Side-chain replacements in a minibinder for a fungal protein S-acyltransferase

The target, a protein S-acyltransferase from Fungi incertae sedis, possibly one domain of it: MDAIFSAIKEGNTDKVRELLLKDKSLTSQKYRDPTVKFESDVELDAYKFLGAYIGAISVLQMAILAGQDAIAKDVLERTLKDDLDQTFGGGNTALHLATFLGAREVVKLLLERGANRNIVNGKGFSPLGR

The starting binder, 65 residues long: SRAFRRRIQRFVNGYIRLAKSMKDFSEKNQRKLKKHLFYILRIFIGNVDEEELERAFEEIVRARQ

Here is the predicted structure of the unmutated complex.
Amino acid sequence: MDAIFSAIKEGNTDKVRELLLKDKSLTSQKYRDPTVKFESDVELDAYKFLGAYIGAISVLQMAILAGQDAIAKDVLERTLKDDLDQTFGGGNTALHLATFLGAREVVKLLLERGANRNIVNGKGFSPLGR
Amino acid sequence: SRAFRRRIQRFVNGYIRLAKSMKDFSEKNQRKLKKHLFYILRIFIGNVDEEELERAFEEIVRARQ
């Protein structure tokens, strides 16, 4: 998990593809970076998913948050439909993240793959609405 | 690089929308928003120098006003 997260941050598409070929289960797993610490004074009421604790995230969620659209597409193509709607801190899905960041191609692909646009996060917001 | 700045700008644009939705934009809540932005950028974008982080936050405050 550390290796694929590092490759994503670096934008190393070839390494991500290599790792996914070796272990297809990576797209179903979630990983919490042990170096990420909770800071109580960074919580914002307006967006729970942007709170101090991110929690465990999937490879797809990491690729979206790192702003690596090409990698997110590759990961999404290898992500099972049942894993598309995995939530992390604040009840957010990959679709919530992609819409927040304006990653239009990733949003389009998530919807084409059947990502659930009706899941509400801890603030009551659906991915495409408020 | 240009790709690196674009990645940061995506977060900045999301935070501008967040800041515009905040009813209370006091100095206290601005400090919380700034800490939140820096926390997220360091986790997911990586090593962003302090001057770039400060400029990113100044853009958010300016856009809200």
């Amino acid at each position: 998990m550390d290796a694929i997260f590092s490759a994503i941050k670096e934008g190393n598409t070839d390494k991500v593809r290599e790792l996914l070929l070796k272990d297809k289960s990576l797209t179903s797993q979630k990983y919490r970076d042990p170096t990420v610490k909770f800071e109580s004074d960074v919580e914002l009421d307006a967006y729970k998913f942007l709170g101090a604790y991110i929690g465990a995230i999937s490879v797809l969620q990491m690729a979206i948050l790192a702003g690596q659209d090409a990698i997110a597409k590759d990961v999404l193509e290898r992500t099972l439909k049942d894993d598309l709607d995995q939530t992390f801190g604040g009840g957010n899905t990959a679709l919530h993240l992609a819409t927040f960041l304006g990653a239009r191609e990733v949003v389009k692909l998530l919807l084409e793959r059947g990502a659930n646009r009706n899941i509400v996060n801890g603030k009551g917001f659906s991915p495409l609405g408020r | 690089s240009r790709a690196f700045r674009r990645r940061i700008q995506r977060f900045v644009n999301g935070y501008i929308r967040l800041a515009k939705s905040m009813k209370d934009f006091s100095e206290k809540n601005q400090r919380k928003l700034k800490k939140h932005l820096f926390y997220i950028l360091r986790i997911f974008i990586g090593n962003v120098d302090e001057e770039e982080l400060e400029r990113a936050f100044e853009e958010i405050v300016r856009a809200r006003q």

The site combined nonpolar helical residues of the target, including M62, L65, A66, F100 and L101, with nearby loops and the acidic D69. The binder lay against it using its first two helices. All structures and binding outcomes here came from computation, not measurement. Each variant was made from, and compared with, the current lead, meaning the best design so far. Replacements always refer to the binder.

H36F+I43Y altered helix 2, where H36 touched the target's L44 and L50 and hydrogen-bonded to its G51 backbone, while I43 touched the target's V36 and made a backbone hydrogen bond to its K9. Predicted binding was much weaker, and the starting design remained the lead. The variant could not be placed reliably, so the lost histidine bond and the added bulk were only possible explanations.

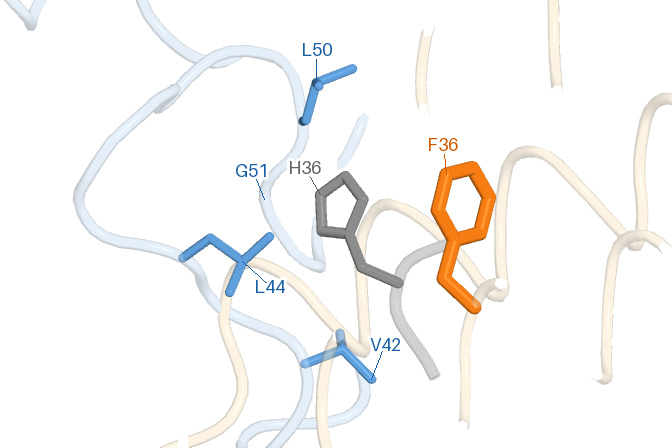
H36F laid onto the earlier design's pose near the target's L44, L50 and G51, with the old side chain gray, the new one orange and target residues blue. The close-ups each come from a single predicted structure, whose polar contacts are dashed; only those that persist from model to model count as bonds in the text.

G14F+L18V changed helix 1. G14 only grazed the target's F100, and L18 rested against its A46 and Y47. Predicted affinity was higher, and this became the current lead. F14 reached the target's F49 and F100, while V18 kept only A46. An aromatic ring probably filled space that glycine had left empty, although neither replacement was tested alone.

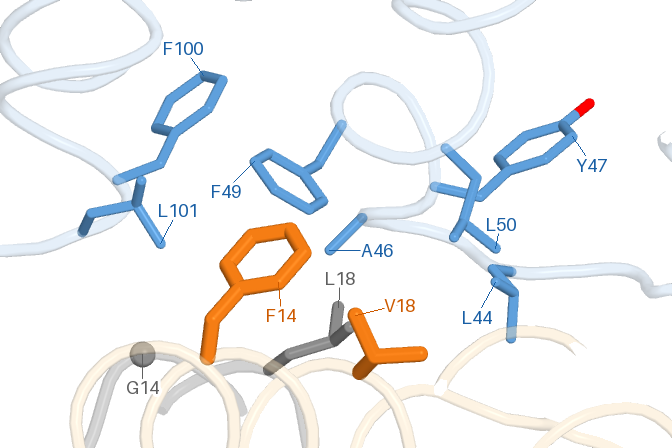
G14F+L18V with the target's A46, Y47, F49 and F100.

In R10H+I43F, the helix 1 arginine had formed a salt bridge with the target's D69 and touched its A103, while I43 had met its K9 and V36. The pair was predicted to be harmful. The binder shifted: H10 hydrogen-bonded to the target's backbone at L65 and G67, and F43 lay against its K9, Y31, I54 and M62. These contacts may not have repaid the lost salt bridge, but the two effects could not be separated.

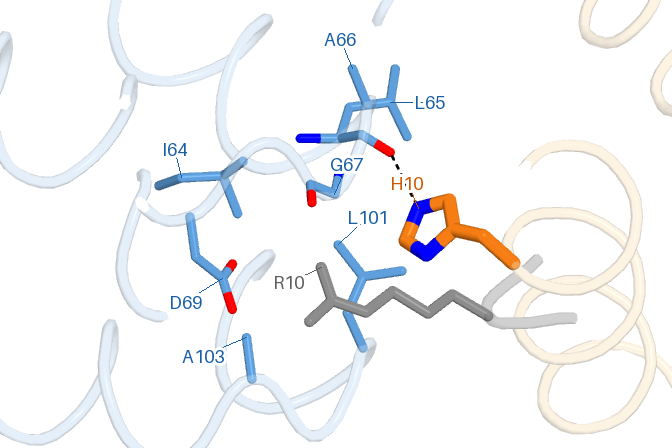
R10H with the target's L65, A66, G67 and D69.

F44W enlarged a helix 2 ring that sat against the target's I57, M62 and L65. Predicted binding was weaker. W44 kept those partners and added the target's F5, but the binder's neighboring I45 lost contact with the target's A66. The larger ring may have disturbed the fit around it.

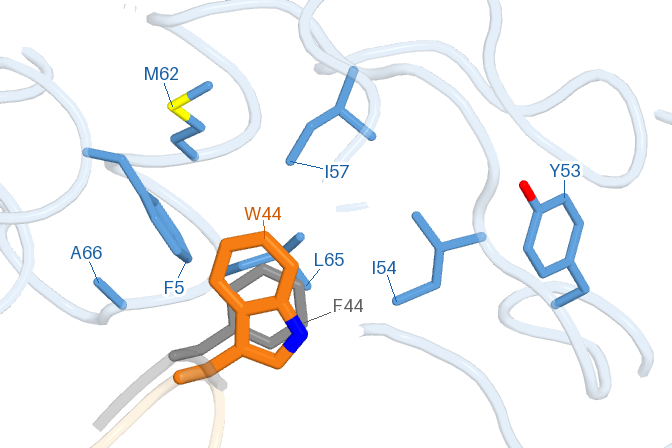
F44W with the target's F5, I57, M62, L65 and A66.

F11T replaced a helix 1 residue that lay against the target's L65 and L101. Predicted affinity fell. T11 lost L65 and hardly reached L101, suggesting that a small, partly polar side chain covered these leucines poorly.

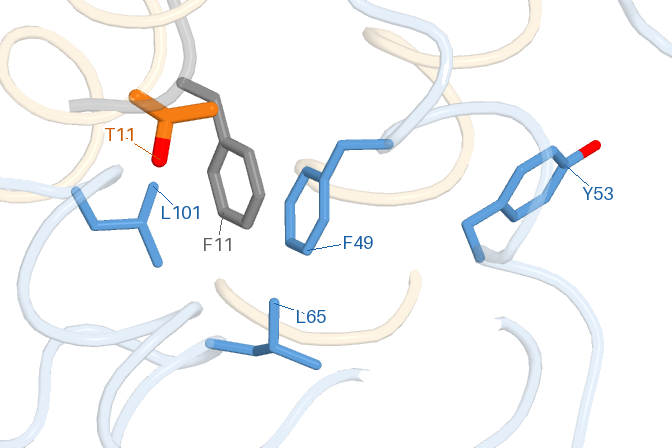
F11T with the target's L65 and L101.

R10V+K32F replaced both the arginine paired with the target's D69 and a helix 2 lysine touching its V42. The combination was predicted to be very harmful, and no dependable complex emerged. Valine could not form the salt bridge, though K32F may also have contributed.

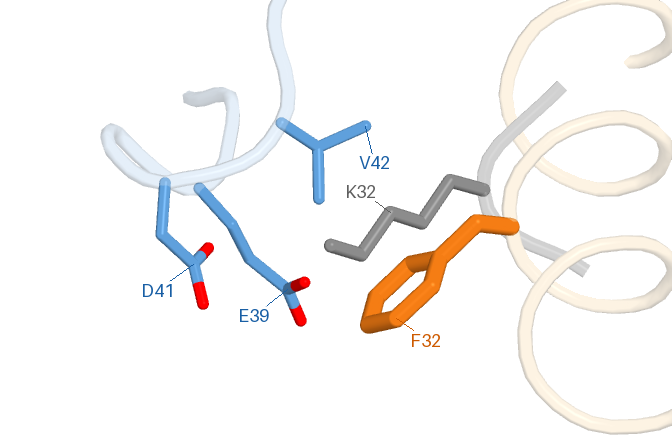
K32F with the target's E39, D41 and V42.

R10E+F44Y reversed the charge facing the target's D69 and added a hydroxyl to the ring against its I57, M62 and L65. Predicted binding was far weaker, with the binder's position left uncertain. Repulsion from D69 and a polar group in a nonpolar patch were both plausible costs.

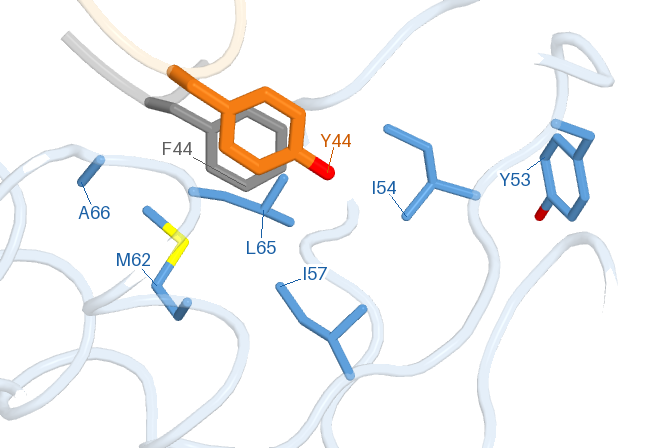
F44Y with the target's I57, M62 and L65.

R10N changed only the residue that contacted the target's D69 and A103. Predicted affinity dropped sharply, and the model found no trustworthy arrangement. This isolated the importance of R10. Asparagine is polar but short and neutral, so the arginine's charge and reach probably mattered, which also fitted the earlier results at this position.

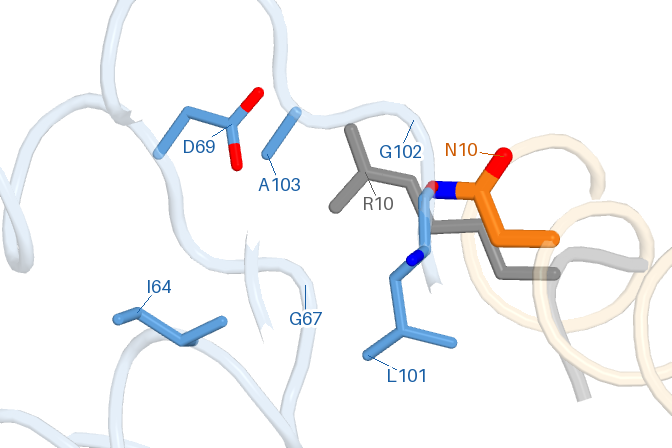
R10N with the target's D69, L101 and A103.

K23R+F44N combined a change to a loop lysine that brushed the target's D45 with a change to the ring against its I57, M62 and L65. Predicted binding was much weaker, and the binding geometry was unresolved. Since K23R preserved charge at a marginal contact, the small polar N44 was the likelier cause.

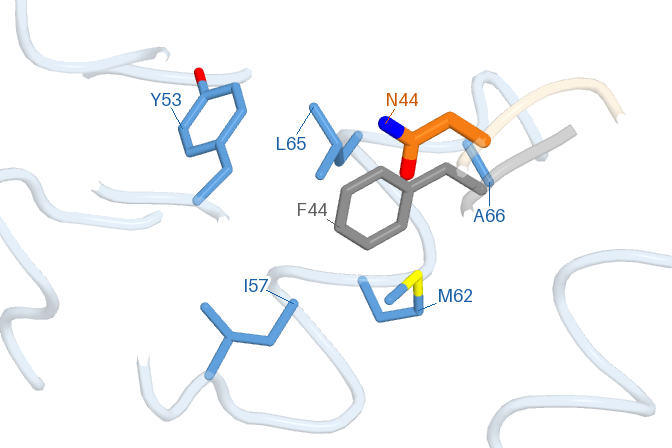
F44N with the target's I57, M62 and L65.

F44L put an aliphatic side chain in place of that same ring, again facing the target's I57, M62 and L65. It was predicted to be very harmful. L44 of the binder kept M62 and L65 but exchanged I57 for I54, and the binder's K32, H36 and I45 each lost contact with part of the target. Hydrophobicity alone seemed insufficient here; the size and flat shape of phenylalanine probably helped seat helix 2.

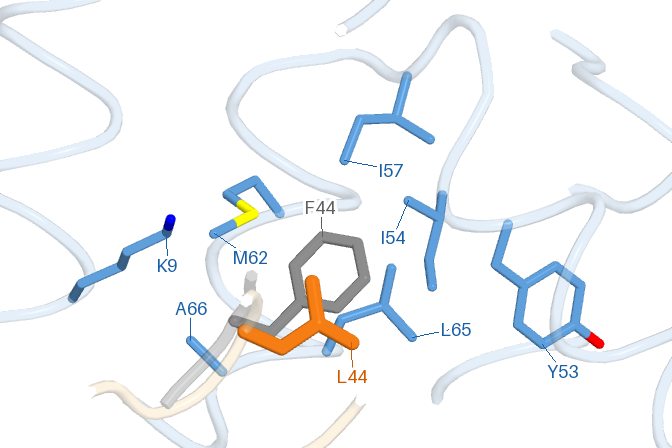
F44L with the target's I54, I57, M62 and L65.

R10S+F44L joined that leucine to a serine at the position facing the target's D69. Predicted affinity was far lower, and no credible placement was found. F44L had already been costly alone, so the serine's share could not be judged.

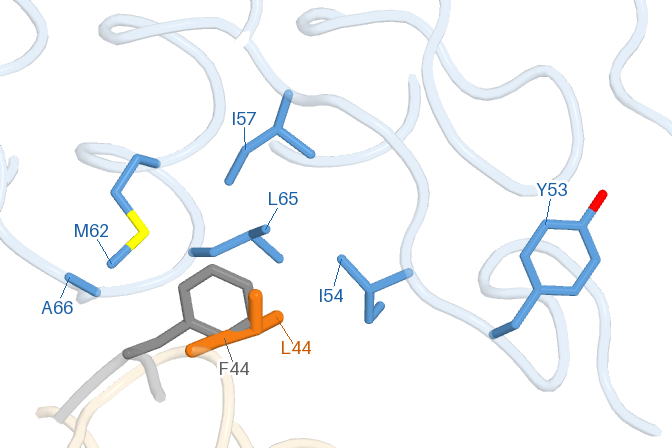
F44L, from the R10S+F44L variant, with the target's I57, M62 and L65.

I40M+I43F changed two helix 2 isoleucines. In the current lead, I40 made only slight contact with the target's L50, while I43 touched its V36 and hydrogen-bonded through the backbone to its K9. Predicted binding was stronger, and both replacements were carried forward. M40 settled against the target's L50 and Y53, and the binder's Y39 also gained Y53, whereas F43 only skimmed the target's K9, D33 and M62. Methionine's longer, flexible chain may have improved the packing, but it was not tested alone. I43F had now appeared in both a loss and a gain, leaving its own effect unknown.

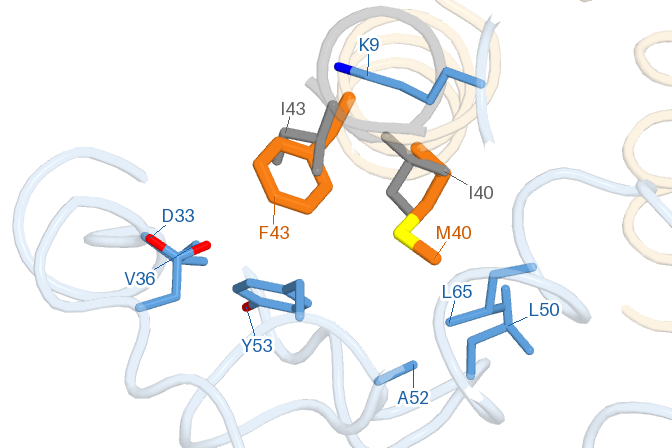
I40M+I43F with the target's K9, D33, L50 and Y53.

Y15L+F44I replaced a helix 1 tyrosine resting on the target's L50 and the phenylalanine against its I57, M62 and L65. Predicted binding weakened greatly. L15 scarcely reached L50, and I44 touched L65 and A66 but neither I57 nor M62. The binder's R7 also lost its hold on the target's A66 and G67. Both smaller side chains probably filled their spaces less well, as leucine had at position 44.

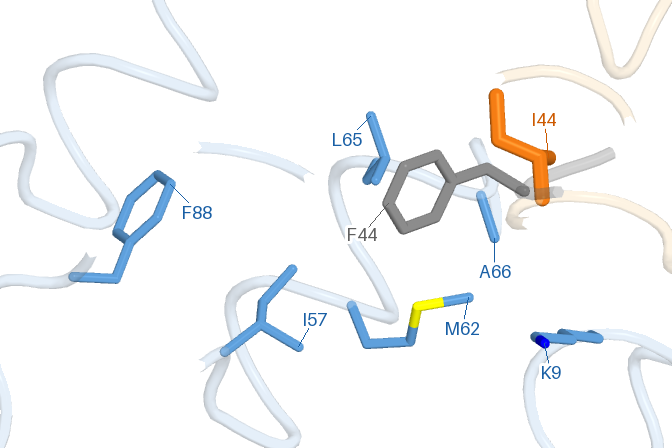
F44I with the target's I57, M62, L65 and A66.

In F14L+F44Q, the first ring had by now contacted the target's F49, L50 and F100, and the second its I57, M62 and L65. Predicted affinity was much lower, and the complex could not be modelled with confidence. Losing aromatic packing on both helices was a likely reason, though the individual costs were unknown.

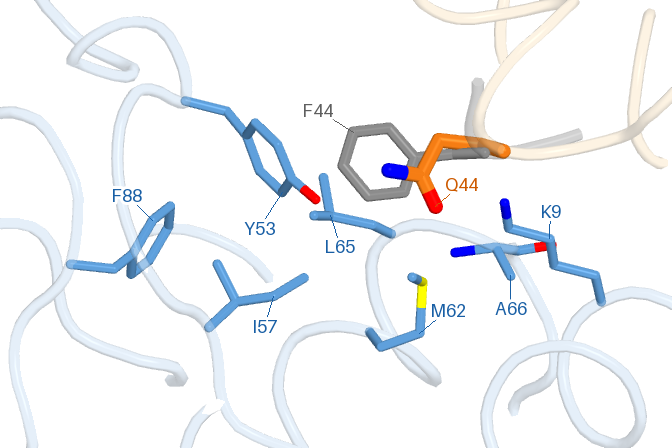
F44Q with the target's I57, M62 and L65.

F14R introduced a charge in place of the ring against the target's F49, L50 and F100. This was predicted to be very harmful. R14 instead formed a salt bridge with the target's D69, hydrogen-bonded to its I64 backbone and touched its L101, while the binder's R17 lost its bond to the target's F100 backbone. The new polar contacts apparently could not make up for leaving the aromatic patch.

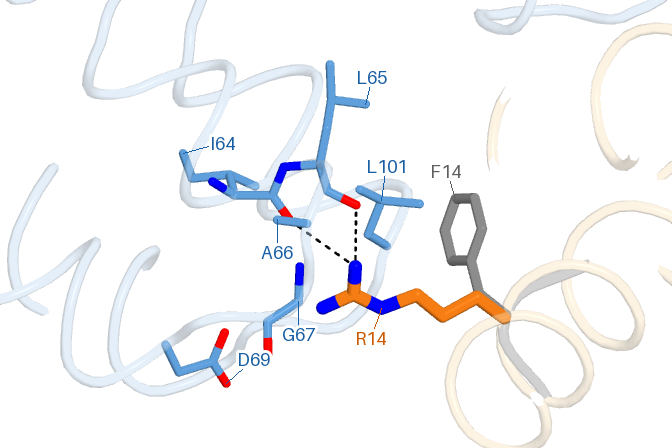
F14R, with the old binder laid onto the new pose, beside the target's I64, D69 and L101.

F11W enlarged the ring lying against the target's L65 and L101. Predicted affinity rose, making this the current lead. W11 kept both leucine contacts and added a hydrogen bond to the L65 backbone, while the binder's F14 gained contact with L101. Tryptophan probably suited this spot because it offers both a broad nonpolar face and an NH donor, whereas threonine had offered too little surface.

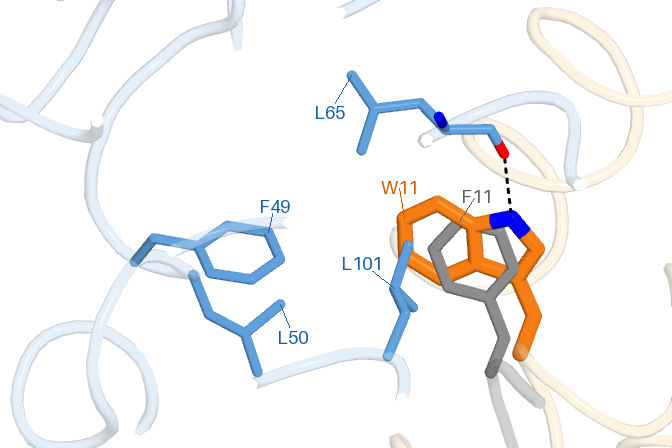
F11W with the target's F49, L50, L65 and L101.

The best design overall carried F11W+G14F+L18V+I40M+I43F. Its predicted binding was far stronger than that of the starting design, and its interface was modelled with confidence.

The final sequence: SRAFRRRIQRWVNFYIRVAKSMKDFSEKNQRKLKKHLFYMLRFFIGNVDEEELERAFEEIVRARQ

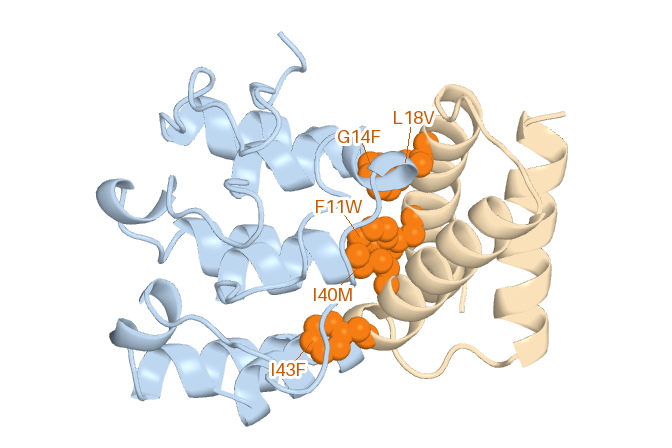
The whole final complex, with the target pale blue, the binder pale orange and side chains that differ from the start as orange spheres.

The predictions favor an interface carried by binder positions 10, 11, 14 and 44. Position 10 wants arginine, paired with the target's D69. Position 11 wants a large aromatic over the target's L65 and L101, preferably tryptophan, which can also bond to the backbone. Position 14 favors phenylalanine against the target's F49, L50, F100 and L101. Position 44 favors phenylalanine against the target's I57, M62 and L65, where both larger tryptophan and smaller leucine lowered predicted affinity. V18, M40 and F43 are supported only as members of pairs.

The predictions argue against removing the positive charge at position 10, shrinking the ring at 11, putting arginine at 14, or departing from phenylalanine at 44. They also caution against judging a replacement by its new contacts alone, since an added salt bridge or packing partner could come at the expense of the surrounding fit.